# A minibinder against an Escherichia coli proline dehydrogenase family protein

Target sequence: PGPRPSISIKLSALHPRYEVAQRERVLSELFANVLELAVRARKLNVGITIDAEEADRLELSLELYEKLMRDPAIAGWGEFGLDIQAYSKRCLPVLVWLTLLGRELGARIPLRLVKG

Starting binder: MSKVSIEQKENKEGGTGELTISFLLPDKKDPNKKNRVIFPVTFDEDISKEEVEYILKAFEEALEEVN

The predicted pose of the binder on its target:
């Protein structure tokens, strides 16, 4: 079979107007929303990637990604990934971090390369 | 011992391009065990030489950082 269809999710569309200072609340609410969408996508055989959008939210996005990758509904699926912005200063640190996570999990981590 | 494999797949009938990078990395706790990490990378349009070179270099540098 050819390439699997996938969609990209902007986190800001799922959590309007919460400040980073309320990190635990934002993570809990985003986790639930994204998990629900990912479970639906898995049932439909549609891949999903997370678009972190902004540099100042990058660390929050990666924390969310790790929590989801460790969740039983997502673990082992192999079609839950991330968007990477081409030519970003953050690209290398993100790839290092993902490689370390993937080494721990034995993971397949889809990446969508986007232009700024 | 770390190992890298790279596979590029052509688009068929309007699909996106895909480049797959695979690392085979020693387990953190058991050096005789290896874990595979697979990165299927997709692009919105046809893969350009510049984009391929960019991402391959980034992955090579990431591998060096984790070794």
């Amino acid at each position: 079979p050819g390439p699997r269809p996938s969609i990209s999710i902007k986190l800001s569309a799922l959590h309007p107007r919460y400040e980073v200072a309320q990190r635990e609340r934002v993570l809990s609410e985003l986790f639930a929303n994204v998990l629900e969408l990912a479970v639906r996508a898995r049932k439909l055989n549609v891949g999903i990637t997370i678009d972190a959008e902004e540099a100042d939210r990058l660390e929050l996005s990666l924390e969310l990604y790790e929590k989801l990758m460790r969740d039983p509904a997502i673990a082992g699926w192999g079609e839950f990934g991330l968007d990477i912005q081409a030519y970003s200063k953050r690209c290398l640190p993100v790839l290092v971090w993902l490689t370390l996570l993937g080494r721990e999990l034995g993971a397949r981590i889809p990446l969508r390369l986007v232009k700024g | 011992m770390s190992k890298v494999s790279i596979e590029q797949k052509e688009n068929k009938e309007g699909g996106t391009g895909e480049l797959t990078i695979s690392f085979l990395l020693p387990d953190k706790k058991d050096p005789n065990k290896k874990n595979r990490v697979i990165f299927p990378v997709t692009f919105d349009e046809d893969i350009s030489k510049e984009e391929v070179e960019y991402i391959l270099k980034a992955f090579e540098e990431a591998l060096e950082e984790v070794n």

The site on this proline dehydrogenase family protein comprised an exposed strand, A107 to V114, and the adjoining helical surface, C91 to R103. The binder's third strand paired with the target's strand, while its helix lay against L92, L95 and V96. The binder ends at residue 67, so all higher numbers belong to the target.

All structures and binding effects here were computed, not measured, and may be mistaken. Each design added mutations to the best one so far, called the parent.

## The binder's helix and third strand

L25E+Y54W+F59K+V66Q was predicted to diminish binding severely, and no reliable complex emerged. In the parent, F59 had rested against L95 and L111, and V66 against T99 and L100. Putting charged or polar groups on this largely hydrophobic surface was a likely cost.

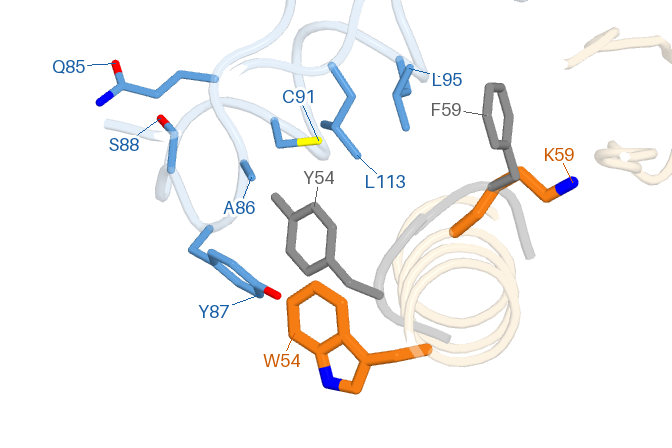
Y54W and F59K overlaid on the parent's pose near the target's Y87, C91 and L95, with old side chains gray, new ones orange and target residues blue. Dashes in these pictures mark polar contacts in a single prediction; the text goes by what most predictions agree on, which may be fewer bonds.

V37Y+E50L+Y54V+A58R also came out far behind in the prediction, without a dependable placement. V37 had fitted against G102 and R103, and A58 had grazed C91, L92 and L95, so larger residues may have lacked room. Valine also could not reproduce Y54's hydrogen bond to the Y87 backbone.

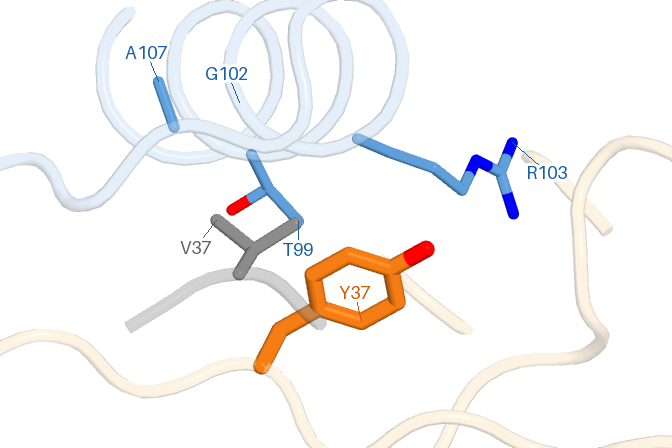
V37Y beside the target's T99, G102 and R103.

With R36P+F39M+E50K+Y54H, the modelled interface deteriorated sharply. The binder shifted, M39 lacked the phenylalanine's contact with L98, and H54 lost its hold on the target. I38's backbone bond to A107 vanished too, perhaps because the nearby proline distorted the strand.

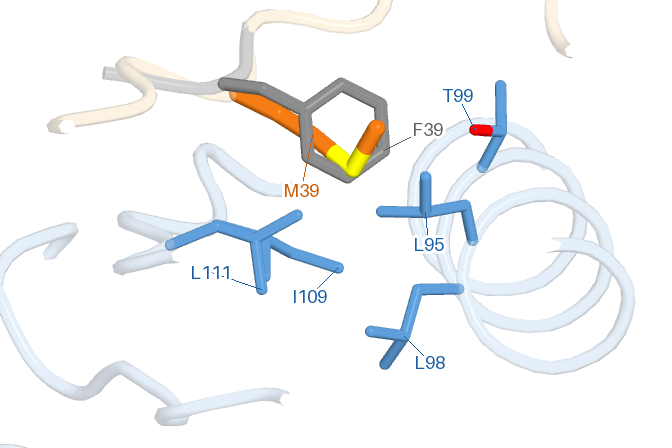
F39M among the target's L98, T99, I109 and L111.

Predicted binding was much weaker for P40G+V41T+F43Y+E50Y, whose position on the target was uncertain. P40 had covered R108 to P110, V41 had touched L111, and F43 had met L113. Glycine's flexibility and threonine's polarity may have loosened the middle of the paired strand.

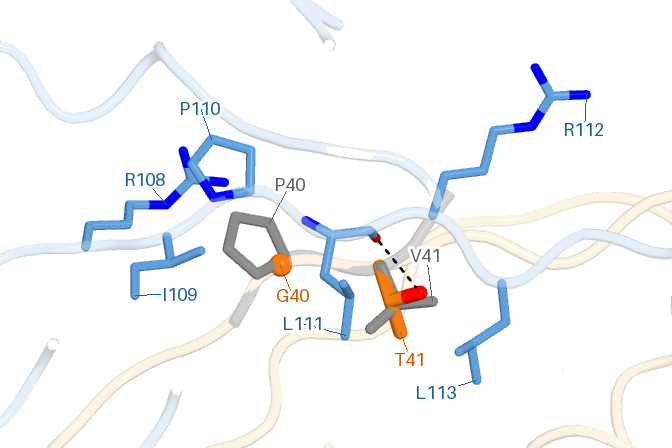
P40G and V41T along the target's R108 to L113.

## Around the target's T99 and R103

L25Q+E50D+A58L fell well behind in the prediction. The binder moved: residue 25 left R103 for G106, N35 lost R103, and the binder's N-terminus took their place. L58 pressed against L92, where its extra bulk may have displaced the helix.

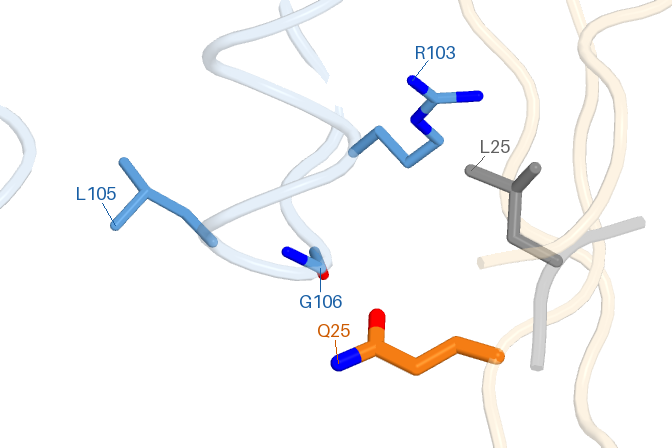
L25Q near the target's R103 and G106, with the parent overlaid on the new pose.

F39Y+I55L+F59L+E60H was predicted to boost binding and became the parent. Y39 kept the ring contacts with L98, T99, I109 and L111 and added hydrogen bonding to T99. L55 reached C91 and L95 as well as L113, while L59 traded L111 for L92 and V96, retaining L95. H60 made no lasting contact. The leucines plausibly fitted the hydrophobic face better, though no single mutation could be credited.

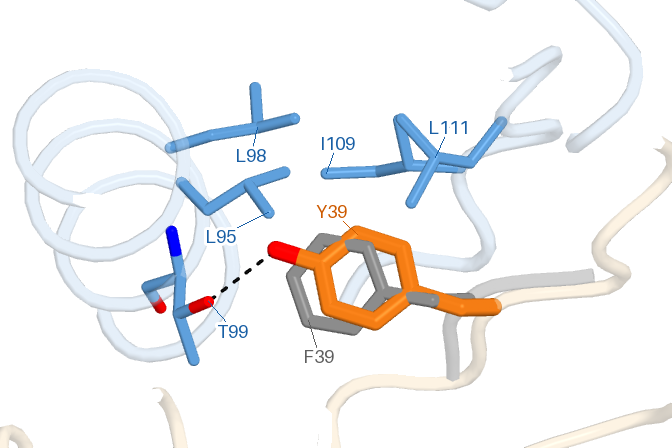
F39Y beside the target's L98, T99, I109 and L111.

The modelled interface deteriorated badly with L25I+P40R+L63F. R40 formed a salt bridge to E79 but sat close to R108, probably meeting repulsion. I25 lost T99, and F63 gave up the leucine's contacts with V96 and T99, further stripping the target's helix of partners.

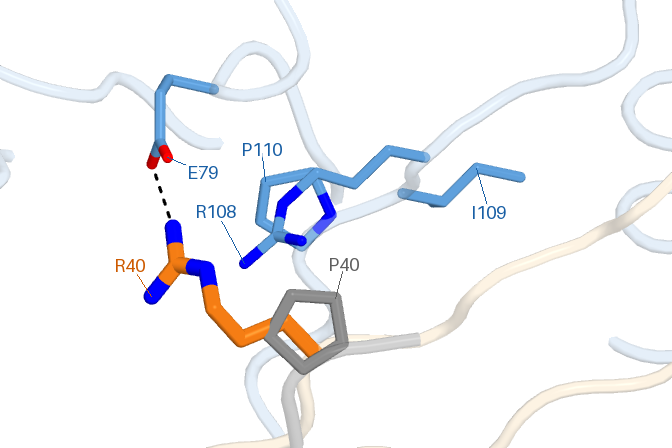
P40R near the target's E79 and R108.

For L25Y+P26Y+E51D, predicted binding was weaker. Neither tyrosine engaged the target, so L25's contacts with T99 and R103 disappeared, along with P26's backbone hydrogen bond to R103. D51 still bonded to Y87, making the tyrosines the likelier cause.

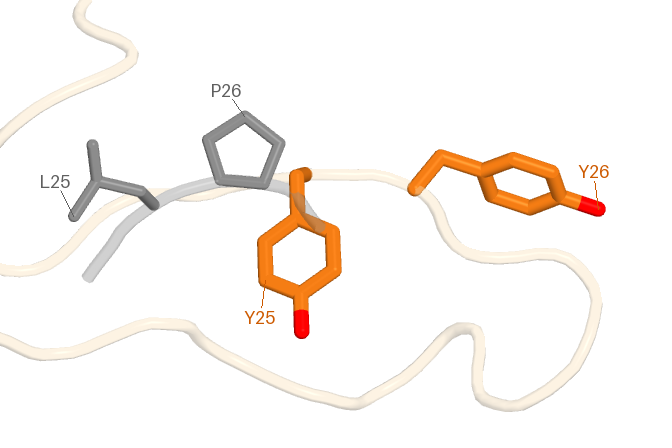
L25Y and P26Y, with the parent overlaid on the new pose and no target residue near enough to draw.

## Along the paired strands and the adjoining helix

N35S+V41L+L55Y+A58P was predicted to diminish binding greatly, leaving no trustworthy complex. L55 had nestled among C91, L95 and L113, where tyrosine may have been too bulky. Proline at 58, formerly an alanine against L92, could also have kinked the binder's helix.

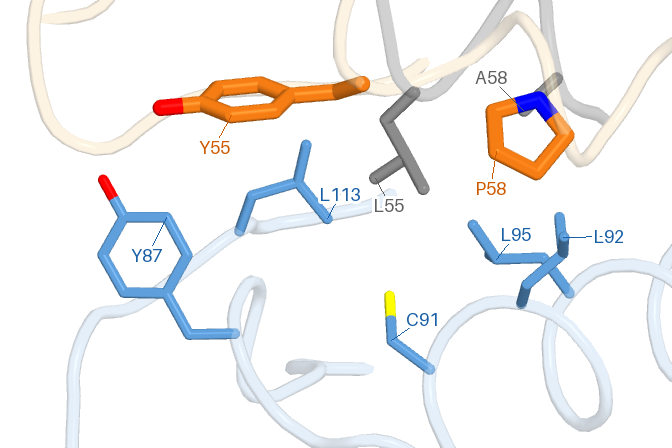
L55Y and A58P overlaid on the parent's pose near the target's C91, L92, L95 and L113.

T42P+F43H+L59M came out far behind in the prediction. Proline has no backbone NH to donate, and residue 42 lost its bond to L111 while keeping the one to L113. H43 only brushed L113, and M59 no longer reached V96, so both strand pairing and hydrophobic fit probably suffered.

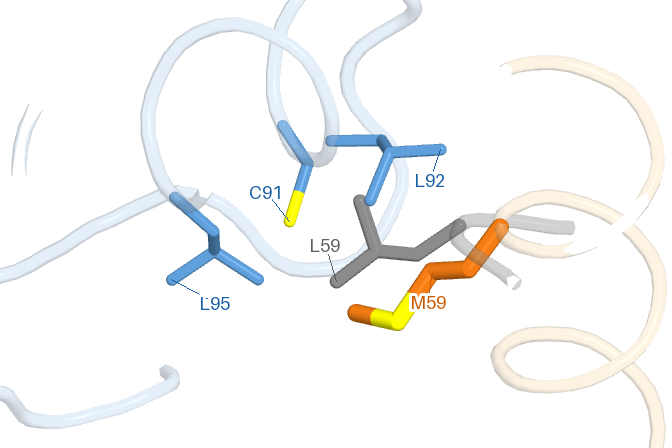
L59M near the target's C91, L92 and L95, with the parent overlaid on the new pose.

Predicted binding was far weaker with F43G+I47S+E51D+N67R, and the binder could not be placed reliably. F43 had lain against L113, and I47 along L113 to K115. Replacing both with tiny residues presumably removed the hydrophobic support at this end of the strand.

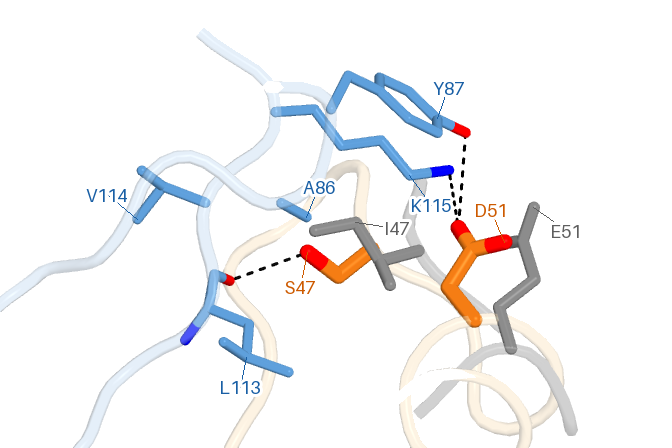
I47S and E51D near the target's Y87, L113 and K115.

With P40N+L56F+N67V, the modelled interface improved, and this design became the parent. N40 hydrogen-bonded to R108 and paired with the I109 backbone as well as L111. F56 reached L111, which the leucine had not, while V67 gave up a hydrogen bond to R103. D44 also regained a salt bridge to R112 that the starting binder had made. The gain could not be assigned to one mutation.

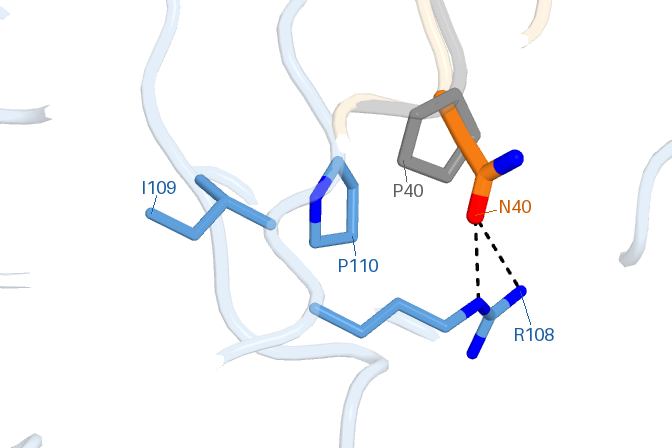
P40N beside the target's R108, I109 and P110.

Y39F+N40P+F43Y left predicted binding essentially unchanged, and the parent stayed. The hydrogen bonds from 39 to T99 and from 40 to R108 and I109 were lost, but F39 kept the hydrophobic contacts and P40 touched P110. Y43, like the phenylalanine, only skimmed L113. This suggested that those bonds were dispensable, and that the earlier gains may have owed more to the binder's helix.

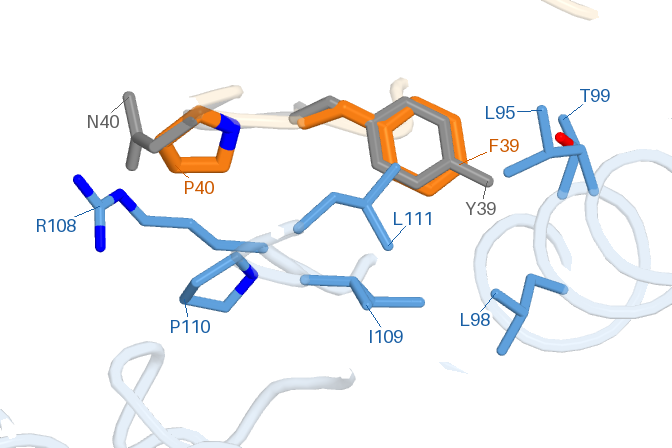
Y39F and N40P beside the target's T99 and R108 to L111.

## The hydrophobic centre and its rim

Y39R+E51K+L59R+L63I was predicted to diminish binding drastically, and no convincing complex formed. Y39 had sat among L98, I109 and L111, and L59 among L92, L95 and V96. Arginines there would bury charge against hydrocarbon, probably the main penalty.

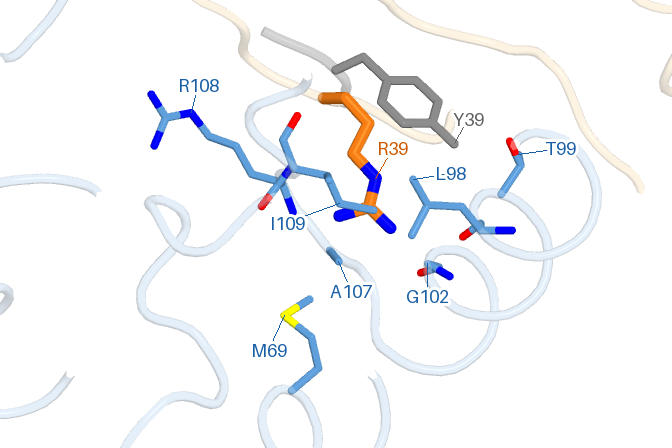
Y39R overlaid on the parent's pose near the target's L98, T99 and I109.

E13N+G14I+D44E came out level with the parent in the prediction and was not kept. N13 left the target's P1, and I14 touched the target's G2. E44 lost the R112 salt bridge but preserved the contacts with L113 to K115, suggesting that the bridge mattered little.

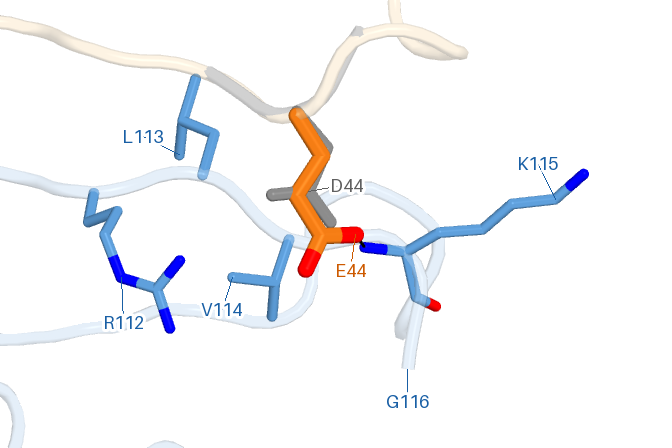
D44E near the target's R112 to K115.

V37T+V41R+D46E+L55R made the modelled interface deteriorate steeply. The binder shifted, T37 left T99, G102 and R103, and R41 scarcely reached L111. R55 abandoned C91, L95 and L113 for A86 and Y87, and backbone pairing with A107 and I109 frayed. Again, charge seemed poorly suited to the hydrophobic centre.

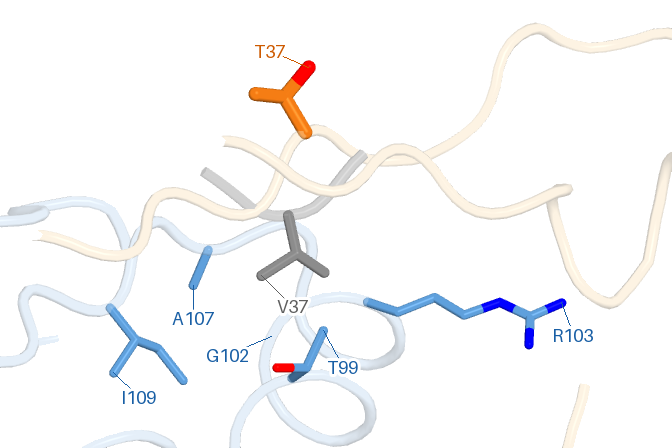
V37T near the target's T99, G102 and R103.

Predicted binding held steady with E18Q+N40Q+I47V, so the parent remained. Q18 let go of the target's P3, and Q40 kept the backbone pairing without hydrogen-bonding to R108. V47 lost L113 but retained V114 and K115, while E51 gained a salt bridge to K115. These small changes may have balanced out.

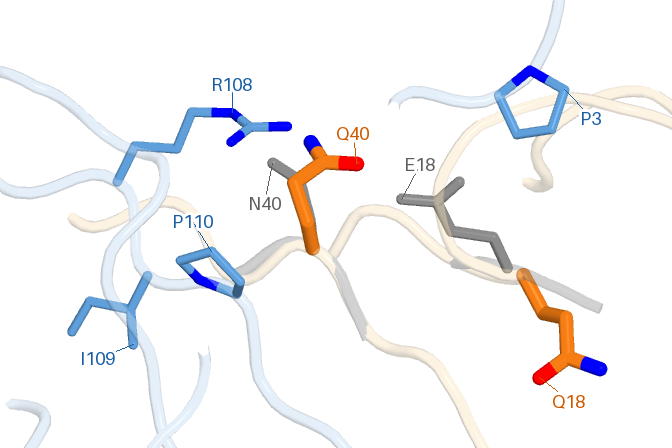
N40Q and E18Q near the target's R108 and P3, respectively.

I38T+N40D+E51D made no real difference to the modelled interface and was not carried forward. T38 preserved the backbone bonds to A107 and I109, and D51 kept the hydrogen bond to Y87. D40 formed a salt bridge with R108 as D44 lost its own with R112, with no net benefit.

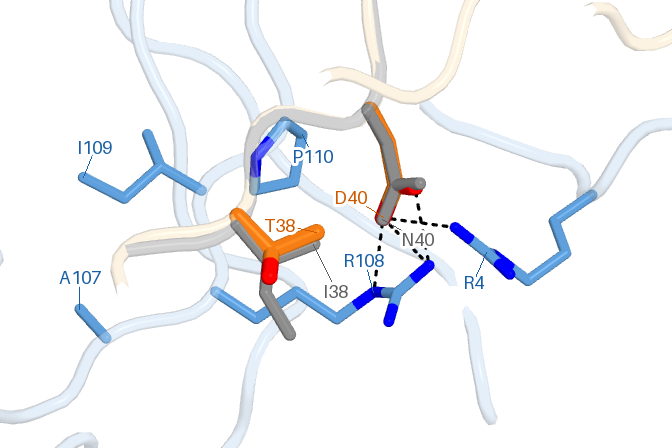
N40D and I38T beside the target's A107, R108 and I109.

## The interface as a whole

The best design carried F39Y+P40N+I55L+L56F+F59L+E60H+N67V. Its interface was modelled with confidence, and its predicted binding was far stronger than the starting binder's.

Final binder: MSKVSIEQKENKEGGTGELTISFLLPDKKDPNKKNRVIYNVTFDEDISKEEVEYLFKALHEALEEVV

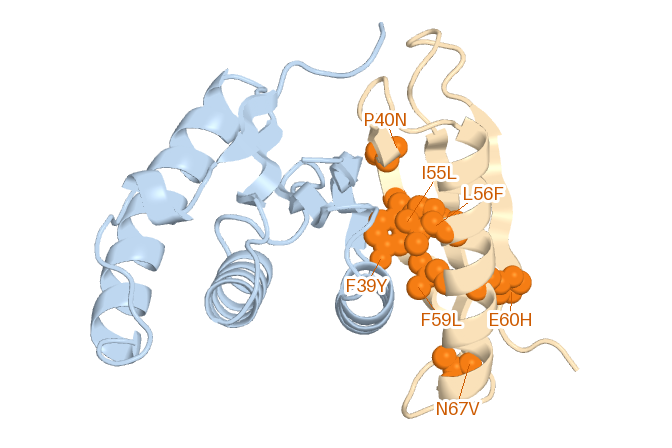
The final complex, with the target pale blue, the binder pale orange and side chains that differ from the start shown as orange spheres.

The predictions favored a binder strand, residues 38 to 44, paired with the target's A107 to L113 and backed by hydrophobic side chains. On the binder, that meant tyrosine or phenylalanine at 39, valine at 37 and 41, and leucine at 25 beside T99 and R103. The favored helix presented leucines at 55, 59 and 63, phenylalanine at 56 and a small alanine at 58, covering the target's C91 to T99, L111 and L113. Isoleucine or valine suited 47.

There was more freedom at the rim, where binder position 40 accepted asparagine, glutamine, aspartate or proline, 38 accepted threonine, and 44 and 51 took either acidic residue. Because mutations came in groups, the cautions are inferences. The predictions argued against positive charge at 39, 40, 41, 55 or 59, bulk at 37 or 58, glycine at 40 or 43, and proline at 36, 42 or 58.